A lone aspartate, flanked by tyrosine and leucine side chains, marks one side of a mostly helical site on the target, a bacterial NIF system FeS cluster assembly NifU C-terminal domain-containing protein. The binder is a nanobody, numbered sequentially along its chain rather than by an antibody convention. All structures and binding changes described here are computed predictions, not experimental observations.

Target sequence: MDSKEKTIELIEQALETVRPYLHADGGDVKFVELTDDMTVKLELQGSCQSCPMSAMTFRAGLEESIRKAVPYVNKVVSSNVPELA

Starting nanobody: QVQLQESGGGLVQAGGSLRLSCTTSGFTDSLTIISWFRQAPGEEREFVGAINIIVDSTYYADSVKGRFTISRDNAKNTFYLQMNSLKTEDTAVYYCAASKSFMADFGNEGHMNYWGQGTQVTVSS

Predicted starting complex, target first:
């Protein structure tokens, strides 16, 4: 198993730890892609999909769960979350 | 039902420190976020800082960053706001609030499900 595959496994495990709380919100999250520059691309689903979310909330929740599991990621992004400028 | 109670407010000299407590009771297993807000007389209520309980992450408003720290004591169901290097402009009623939603905007008071009654902090020069 190469290091990219292991990194993806760690990302998925981090998402699993918070998924029950997303389900309680009526939403979910999907891992889309890990890029060569170590950007983690996520897709918010359900009730989370159509609601704009502050970048602060995303960073304190989903992004931080991934960074604690995989500290060397570059960025964590999602379609409903504006990037900090 | 969830109840929040702030304590620890009072009068403190500028440059001093104060620790506020927010004690949670009731069915607290559903709580995901604790936020602190404050309101000075004649001003709108403003965000101070928050903790995501599930991920154990914190975030702070720029005006308090580096001076205020949020922590918790799970054995006591209590969250703390440690306020250091206090300024007269920190004078306000401080509120803790809680949300059940993991993805709630913790800086948006309309996303909070539960509120405490507030505790007064007065910083004298």
């Amino acid at each position: 198993m190469d290091s990219k595959e292991k990194t993806i496994e760690l990302i998925e495990q981090a998402l699993e730890t918070v998924r029950p709380y997303l389900h309680a919100d009526g939403g979910d999250v999907k891992f889309v892609e890990l890029t060569d520059d170590m950007t983690v691309k996520l897709e918010l689903q359900g009730s989370c999909q159509s609601c704009p979310m502050s970048a602060m909330t995303f960073r304190a929740g989903l992004e931080e769960s991934i960074r604690k599991a995989v500290p060397y990621v570059n960025k964590v992004v999602s379609s409903n979350v504006p990037e900090l400028a | 039902q969830v109840q929040l109670q702030e304590s620890g407010g009072g009068l403190v000299q500028a440059g001093g420190s104060l620790r506020l407590s927010c004690t949670t009771s009731g069915f607290t297993d559903s709580l995901t976020i604790i936020s602190w807000f404050r309101q000075a007389p004649g001003e709108e209520r403003e965000f101070v800082g928050a903790i995501n309980i599930i991920v154990d992450s914190t975030y702070y408003a720029d005006s308090v960053k580096g001076r205020f720290t949020i922590s918790r004591d799970n054995a006591k169901n209590t969250f703390y706001l440690q306020m250091n290097s206090l300024k007269t402009e920190d004078t306000a009623v401080y509120y803790c609030a809680a949300s059940k939603s993991f993805m709630a905007d913790f800086g948006n008071e309309g996303h909070m499900n539960y509120w405490g009654q507030g505790t007064q902090v007065t910083v004298s020069s």

That aspartate, target Asp25, hydrogen bonds to Ser101 and to the backbones of Phe102 and Met103 in the binder's CDR3. CDR2 lies mainly along the target helix between Met56 and Lys68. Each trial alters the nanobody and is compared with the working design, the best version up to that point.

The first trial swaps Thr32 to Lys in CDR1 and is predicted to be advantageous. Threonine only grazes target Tyr21, whereas lysine packs against it, probably because its longer hydrocarbon stem can reach the ring. Binder Phe102 loses its contact with target Leu62, but Lys32 enters the working design.

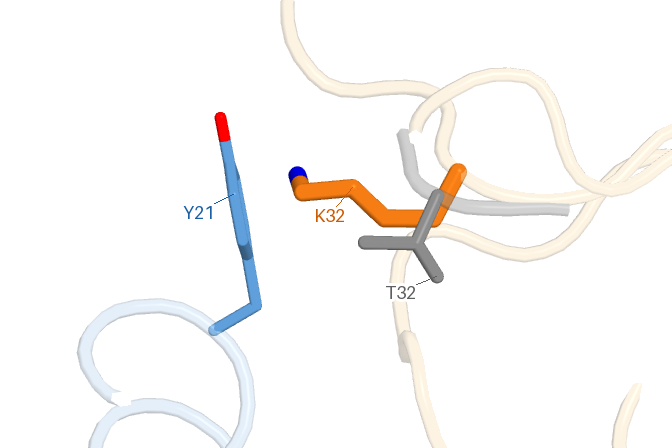
Thr32 to Lys beside target Tyr21, with the old side chain in gray, the new in orange and the target in blue. Each close-up shows one of several predicted models, with close polar atoms joined by dashes; the discussion ignores those that don't recur across predictions.

Val55 to His, in CDR2, is predicted to be severely damaging. Valine rests against target Gly61, Glu64 and Ser65 while its backbone hydrogen bonds to Lys68; with histidine, no reliable binding arrangement emerges. The ring may be too bulky for so close an approach to the helix, and valine stays.

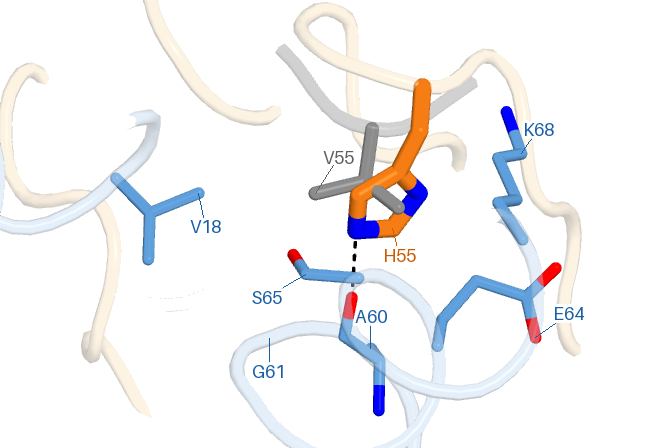
Val55 to His near target Gly61, Glu64, Ser65 and Lys68.

Asn52 to Met with Phe102 to Pro is predicted to destabilize the complex greatly. Asn52 only brushes target Ala60 and Gly61, but Phe102 nestles among target Val18, Tyr21, Leu22 and Gly61. The variant cannot be placed with confidence and is dropped. Proline lacks both the aromatic ring and a backbone NH to offer Asp25, a plausible cause, although neither swap is tested alone.

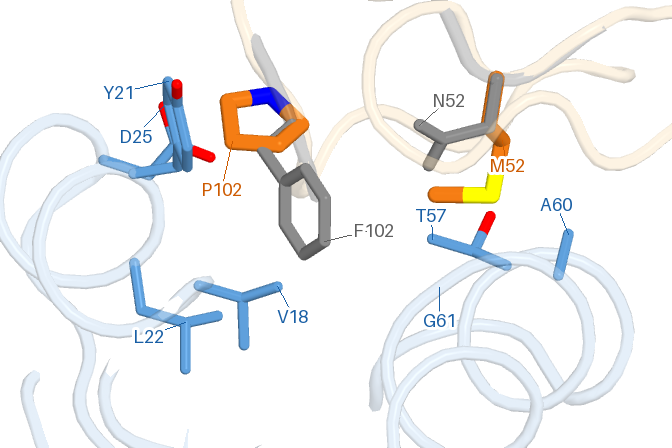
Asn52 to Met and Phe102 to Pro, overlaid on the earlier pose near target Tyr21, Asp25 and Gly61.

With Asp105 to Tyr, predicted binding is far weaker. The aspartate sits against target Ser54, and the tyrosine variant finds no convincing fit, suggesting that a large ring is unwelcome beside this loop. The swap is rejected.

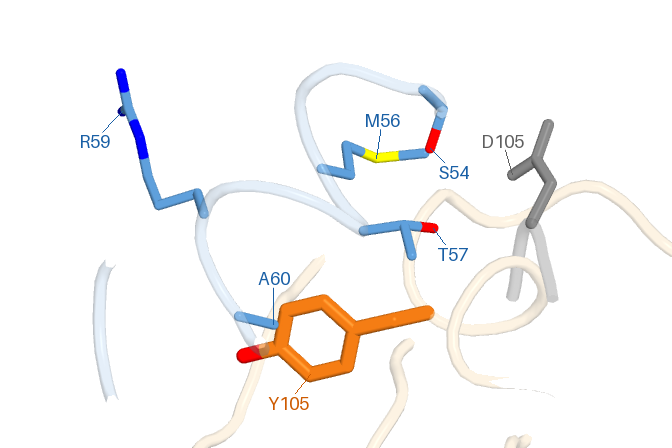
Asp105 to Tyr, overlaid on the earlier pose near target Ser54, Met56 and Thr57.

Lys100 to Glu with Gly107 to Asp underperforms in silico and is set aside. Position 100 still has no lasting target contact, and position 107 still skims target Met56. Binder Asp105 even gains a hydrogen bond to target Thr57, so the contacts do not explain the decline.

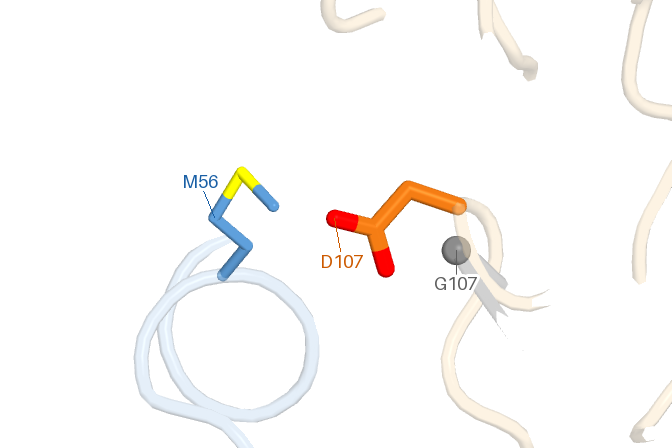
Gly107 to Asp beside target Met56.

Ser57 to Asp is predicted to be very harmful. Serine hydrogen bonds to the backbone of target Ala60 and packs against that residue and Glu64, while the variant has no dependable pose. Aspartate cannot normally donate a hydrogen bond as a hydroxyl can, and Glu64 may repel it. Serine is retained.

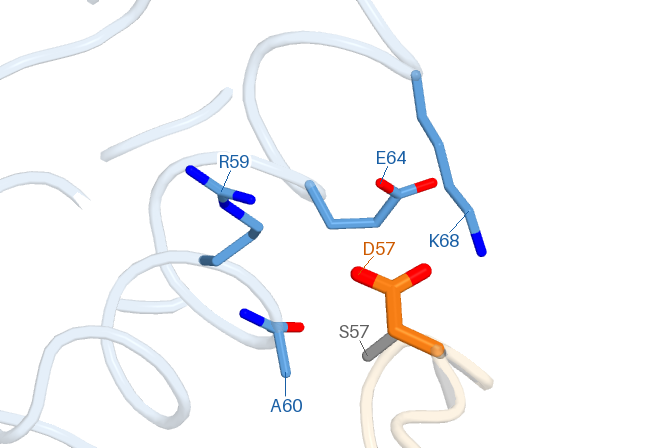
Ser57 to Asp, overlaid on the earlier pose near target Ala60 and Glu64.

Asp56 to Trp with Ser57 to Phe is predicted to be damaging. Phenylalanine lies against target Arg59, Ala60 and Glu64 but forfeits serine's hydrogen bond, and the backbone bond from position 56 to target Lys68 fades to a glancing contact. Aromatic packing apparently fails to repay these losses, and neither swap is kept.

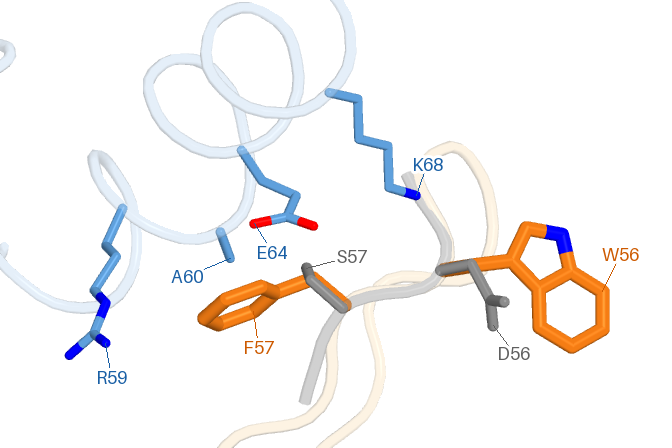
Asp56 to Trp and Ser57 to Phe near target Arg59, Ala60, Glu64 and Lys68.

Tyr59 to Lys with Ser101 to Ile is predicted to be tolerated, with essentially no change. Tyrosine contacts target Met56 and Leu84, whereas lysine contacts Met56, Arg59 and Ala60. Isoleucine gives up the hydrogen bond to Asp25, while binder Phe47 and Met103 gain packing against target Met56 and Thr57, respectively. Gains and losses may cancel, and the working design stands.

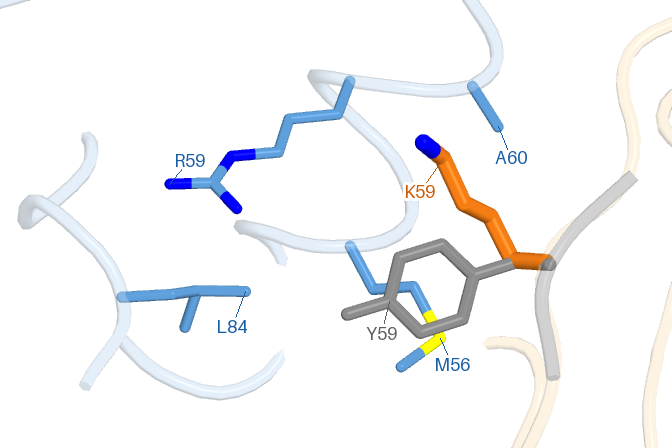
Tyr59 to Lys near target Met56, Arg59, Ala60 and Leu84.

Met103 to Leu with Asp105 to Glu weakens predicted binding and is not adopted. Leucine preserves the backbone bond to Asp25 and the packing with target Leu22 and Met53, and also reaches Cys48 and Thr57. Glutamate remains against target Ser54. However, position 103 no longer packs against Asp25, and binder Asp56 loses its backbone bond to target Lys68. These losses may contribute, but either swap could be responsible.

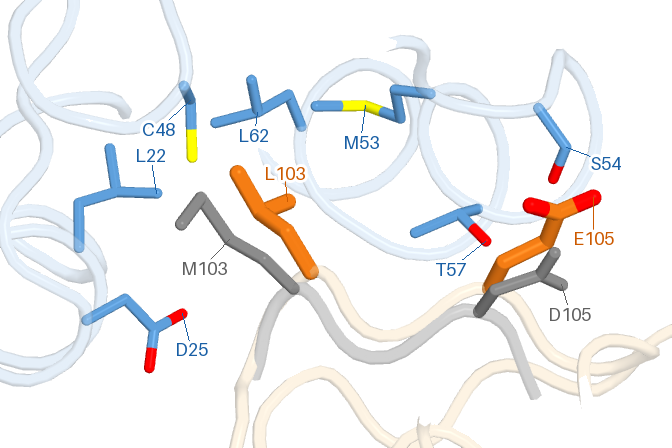
Met103 to Leu and Asp105 to Glu near target Leu22, Asp25, Met53 and Ser54.

Asp105 to Asn is predicted to stabilize the complex and is carried forward. Both side chains lie against target Ser54, so no new contact accounts for the gain. As they are nearly the same size, a neutral amide may simply cost less to withdraw from water than a charged carboxylate.

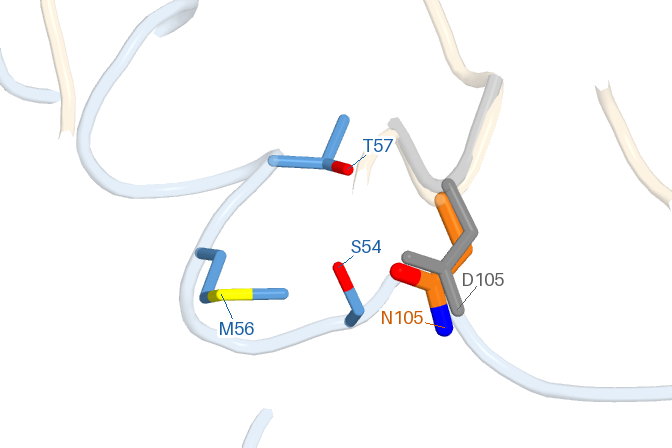
Asp105 to Asn near target Ser54, Met56 and Thr57.

Met103 to His is predicted to be highly damaging. Methionine fits against target Leu22, Asp25 and Met53, with its backbone bonded to Asp25, but the variant yields no trustworthy complex. A rigid, polar ring probably suits these largely greasy surroundings less well than a flexible nonpolar chain, and methionine remains.

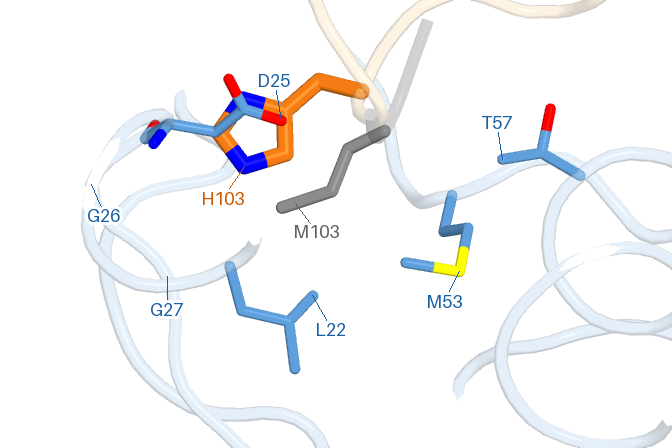
Met103 to His, overlaid on the earlier pose near target Leu22, Asp25 and Met53.

After Val55 to Ser, predicted binding is much weaker, and the swap is discarded. Valine's packing against target Gly61 and Glu64 and its backbone bond to Lys68 give way to an uncertain pose. Since both smaller serine and larger histidine fail, the position seems to need a compact hydrophobic group.

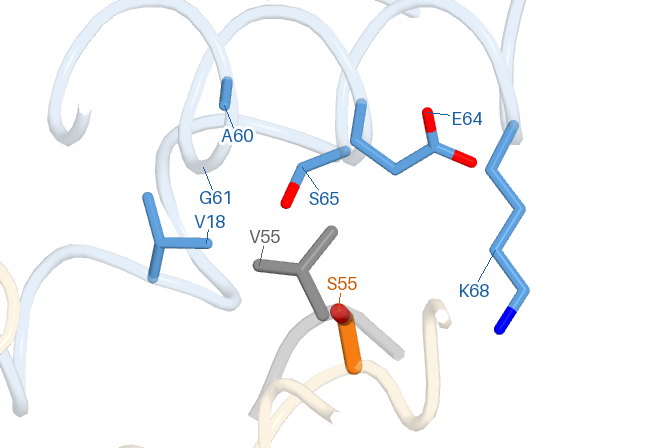
Val55 to Ser near target Gly61, Glu64, Ser65 and Lys68.

Asn105 to Asp with His111 to Asp is predicted to be harmful. Position 111 has no steady partner on the target before or after, and the decline comes despite new hydrogen bonds from Asp105 to target Ser54 and from the binder's Phe106 backbone to target Thr57. A penalty for restoring charge at 105 would agree with the earlier single swap. The pair is left behind.

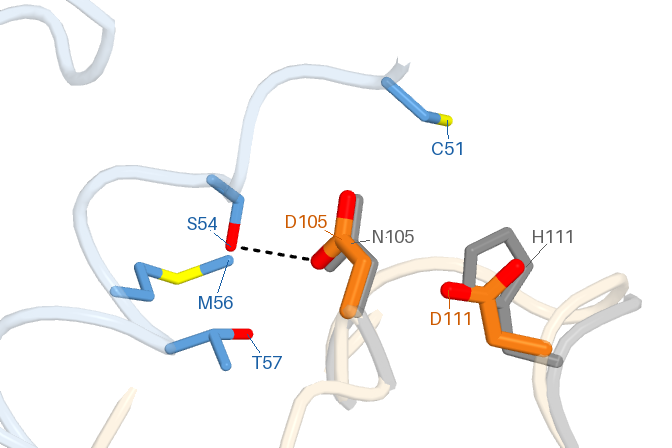
Asn105 to Asp and His111 to Asp with target Cys51, Ser54 and Thr57.

His111 to Asp with Met112 to Leu outperforms the working design in silico, and both swaps are kept. Neither position makes persistent contact with the target, but binder Asn105 gains a hydrogen bond to target Ser54. The benefit may come from an adjustment of CDR3, and it cannot be assigned to either swap alone.

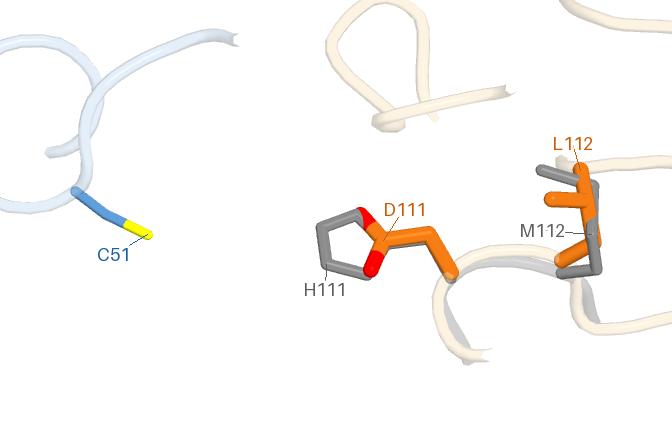
His111 to Asp and Met112 to Leu with target Cys51.

Asn105 to Ile is predicted to destabilize the complex severely. Asparagine both touches and hydrogen bonds to target Ser54, whereas the isoleucine variant has no well-defined placement. A branched, nonpolar side chain seems a poor partner for that serine, so asparagine stays.

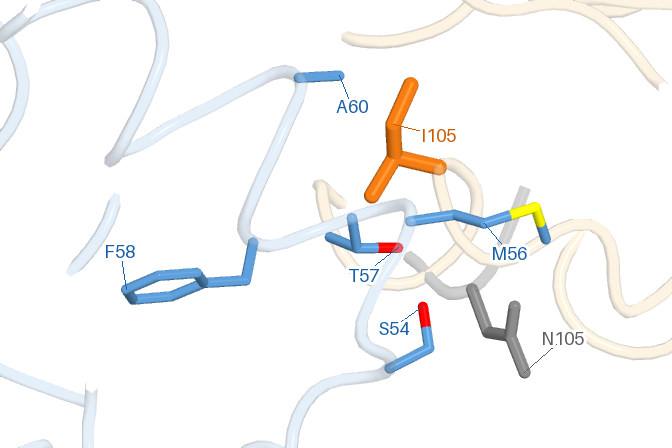
Asn105 to Ile, overlaid on the earlier pose near target Ser54, Met56 and Thr57.

Asp56 to Leu with Phe102 to Leu underperforms by a wide margin in silico and is rejected. The original residues make backbone bonds to target Lys68 and Asp25, respectively, and the variant cannot be positioned reliably. Leucine may underfill the space that phenylalanine occupies among target Val18, Tyr21 and Leu22, though the swap at 56 could also be to blame.

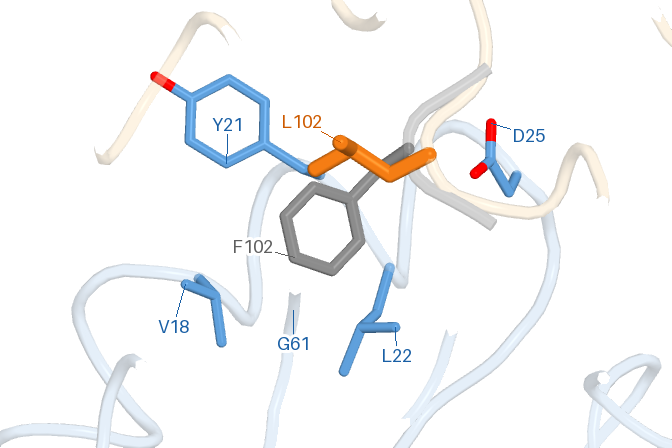
Phe102 to Leu, overlaid on the earlier pose near target Val18, Tyr21, Leu22 and Asp25.

Tyr59 to Ile is predicted to be helpful and joins the working design. Isoleucine keeps the packing that tyrosine now makes with target Met56 and Arg59 but lets go of Leu84, while binder Asn52 settles against target Ala60. The smaller hydrophobic side chain may let CDR2 sit more snugly on the helix.

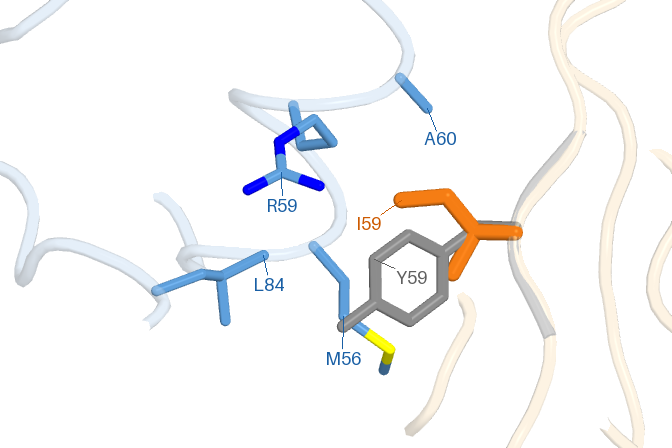
Tyr59 to Ile near target Met56, Arg59, Ala60 and Leu84.

The best design overall combines Thr32 to Lys, Tyr59 to Ile, Asp105 to Asn, His111 to Asp and Met112 to Leu. It far outperforms the starting nanobody in silico, and its interface is modelled with confidence.

Final nanobody: QVQLQESGGGLVQAGGSLRLSCTTSGFTDSLKIISWFRQAPGEEREFVGAINIIVDSTIYADSVKGRFTISRDNAKNTFYLQMNSLKTEDTAVYYCAASKSFMANFGNEGDLNYWGQGTQVTVSS

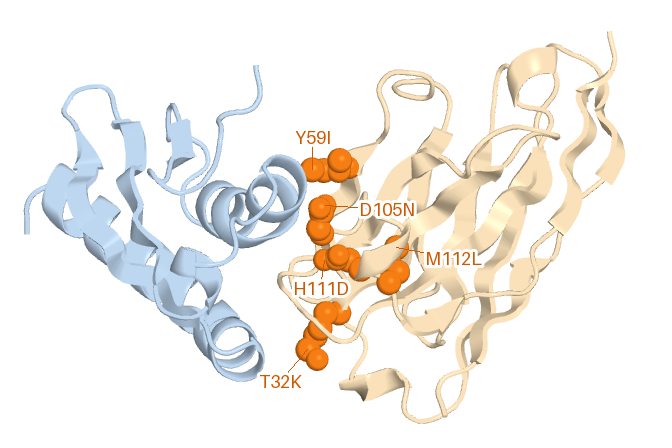
The whole final complex, with the target pale blue, the binder pale orange and side chains that differ from the start as orange spheres.

Against this target, the predictions favor a CDR3 that presents its backbone to target Asp25 and covers the neighboring hydrophobic surface with an aromatic ring at 102 and a flexible nonpolar chain at 103, although the evidence for 102 comes only from paired swaps. Binder position 105 does best with a small, neutral amide facing target Ser54. In CDR2, the preference is for compact valine at 55, intact backbone bonds to target Lys68, a hydroxyl at 57 and a moderately sized hydrophobic residue at 59. Lysine at 32 adds reach toward target Tyr21, and binder Asp111 with Leu112 appears to help indirectly. The predictions argue against polar replacements at 55, negative charge at 57, histidine at 103, and bulky, nonpolar or acidic side chains at 105.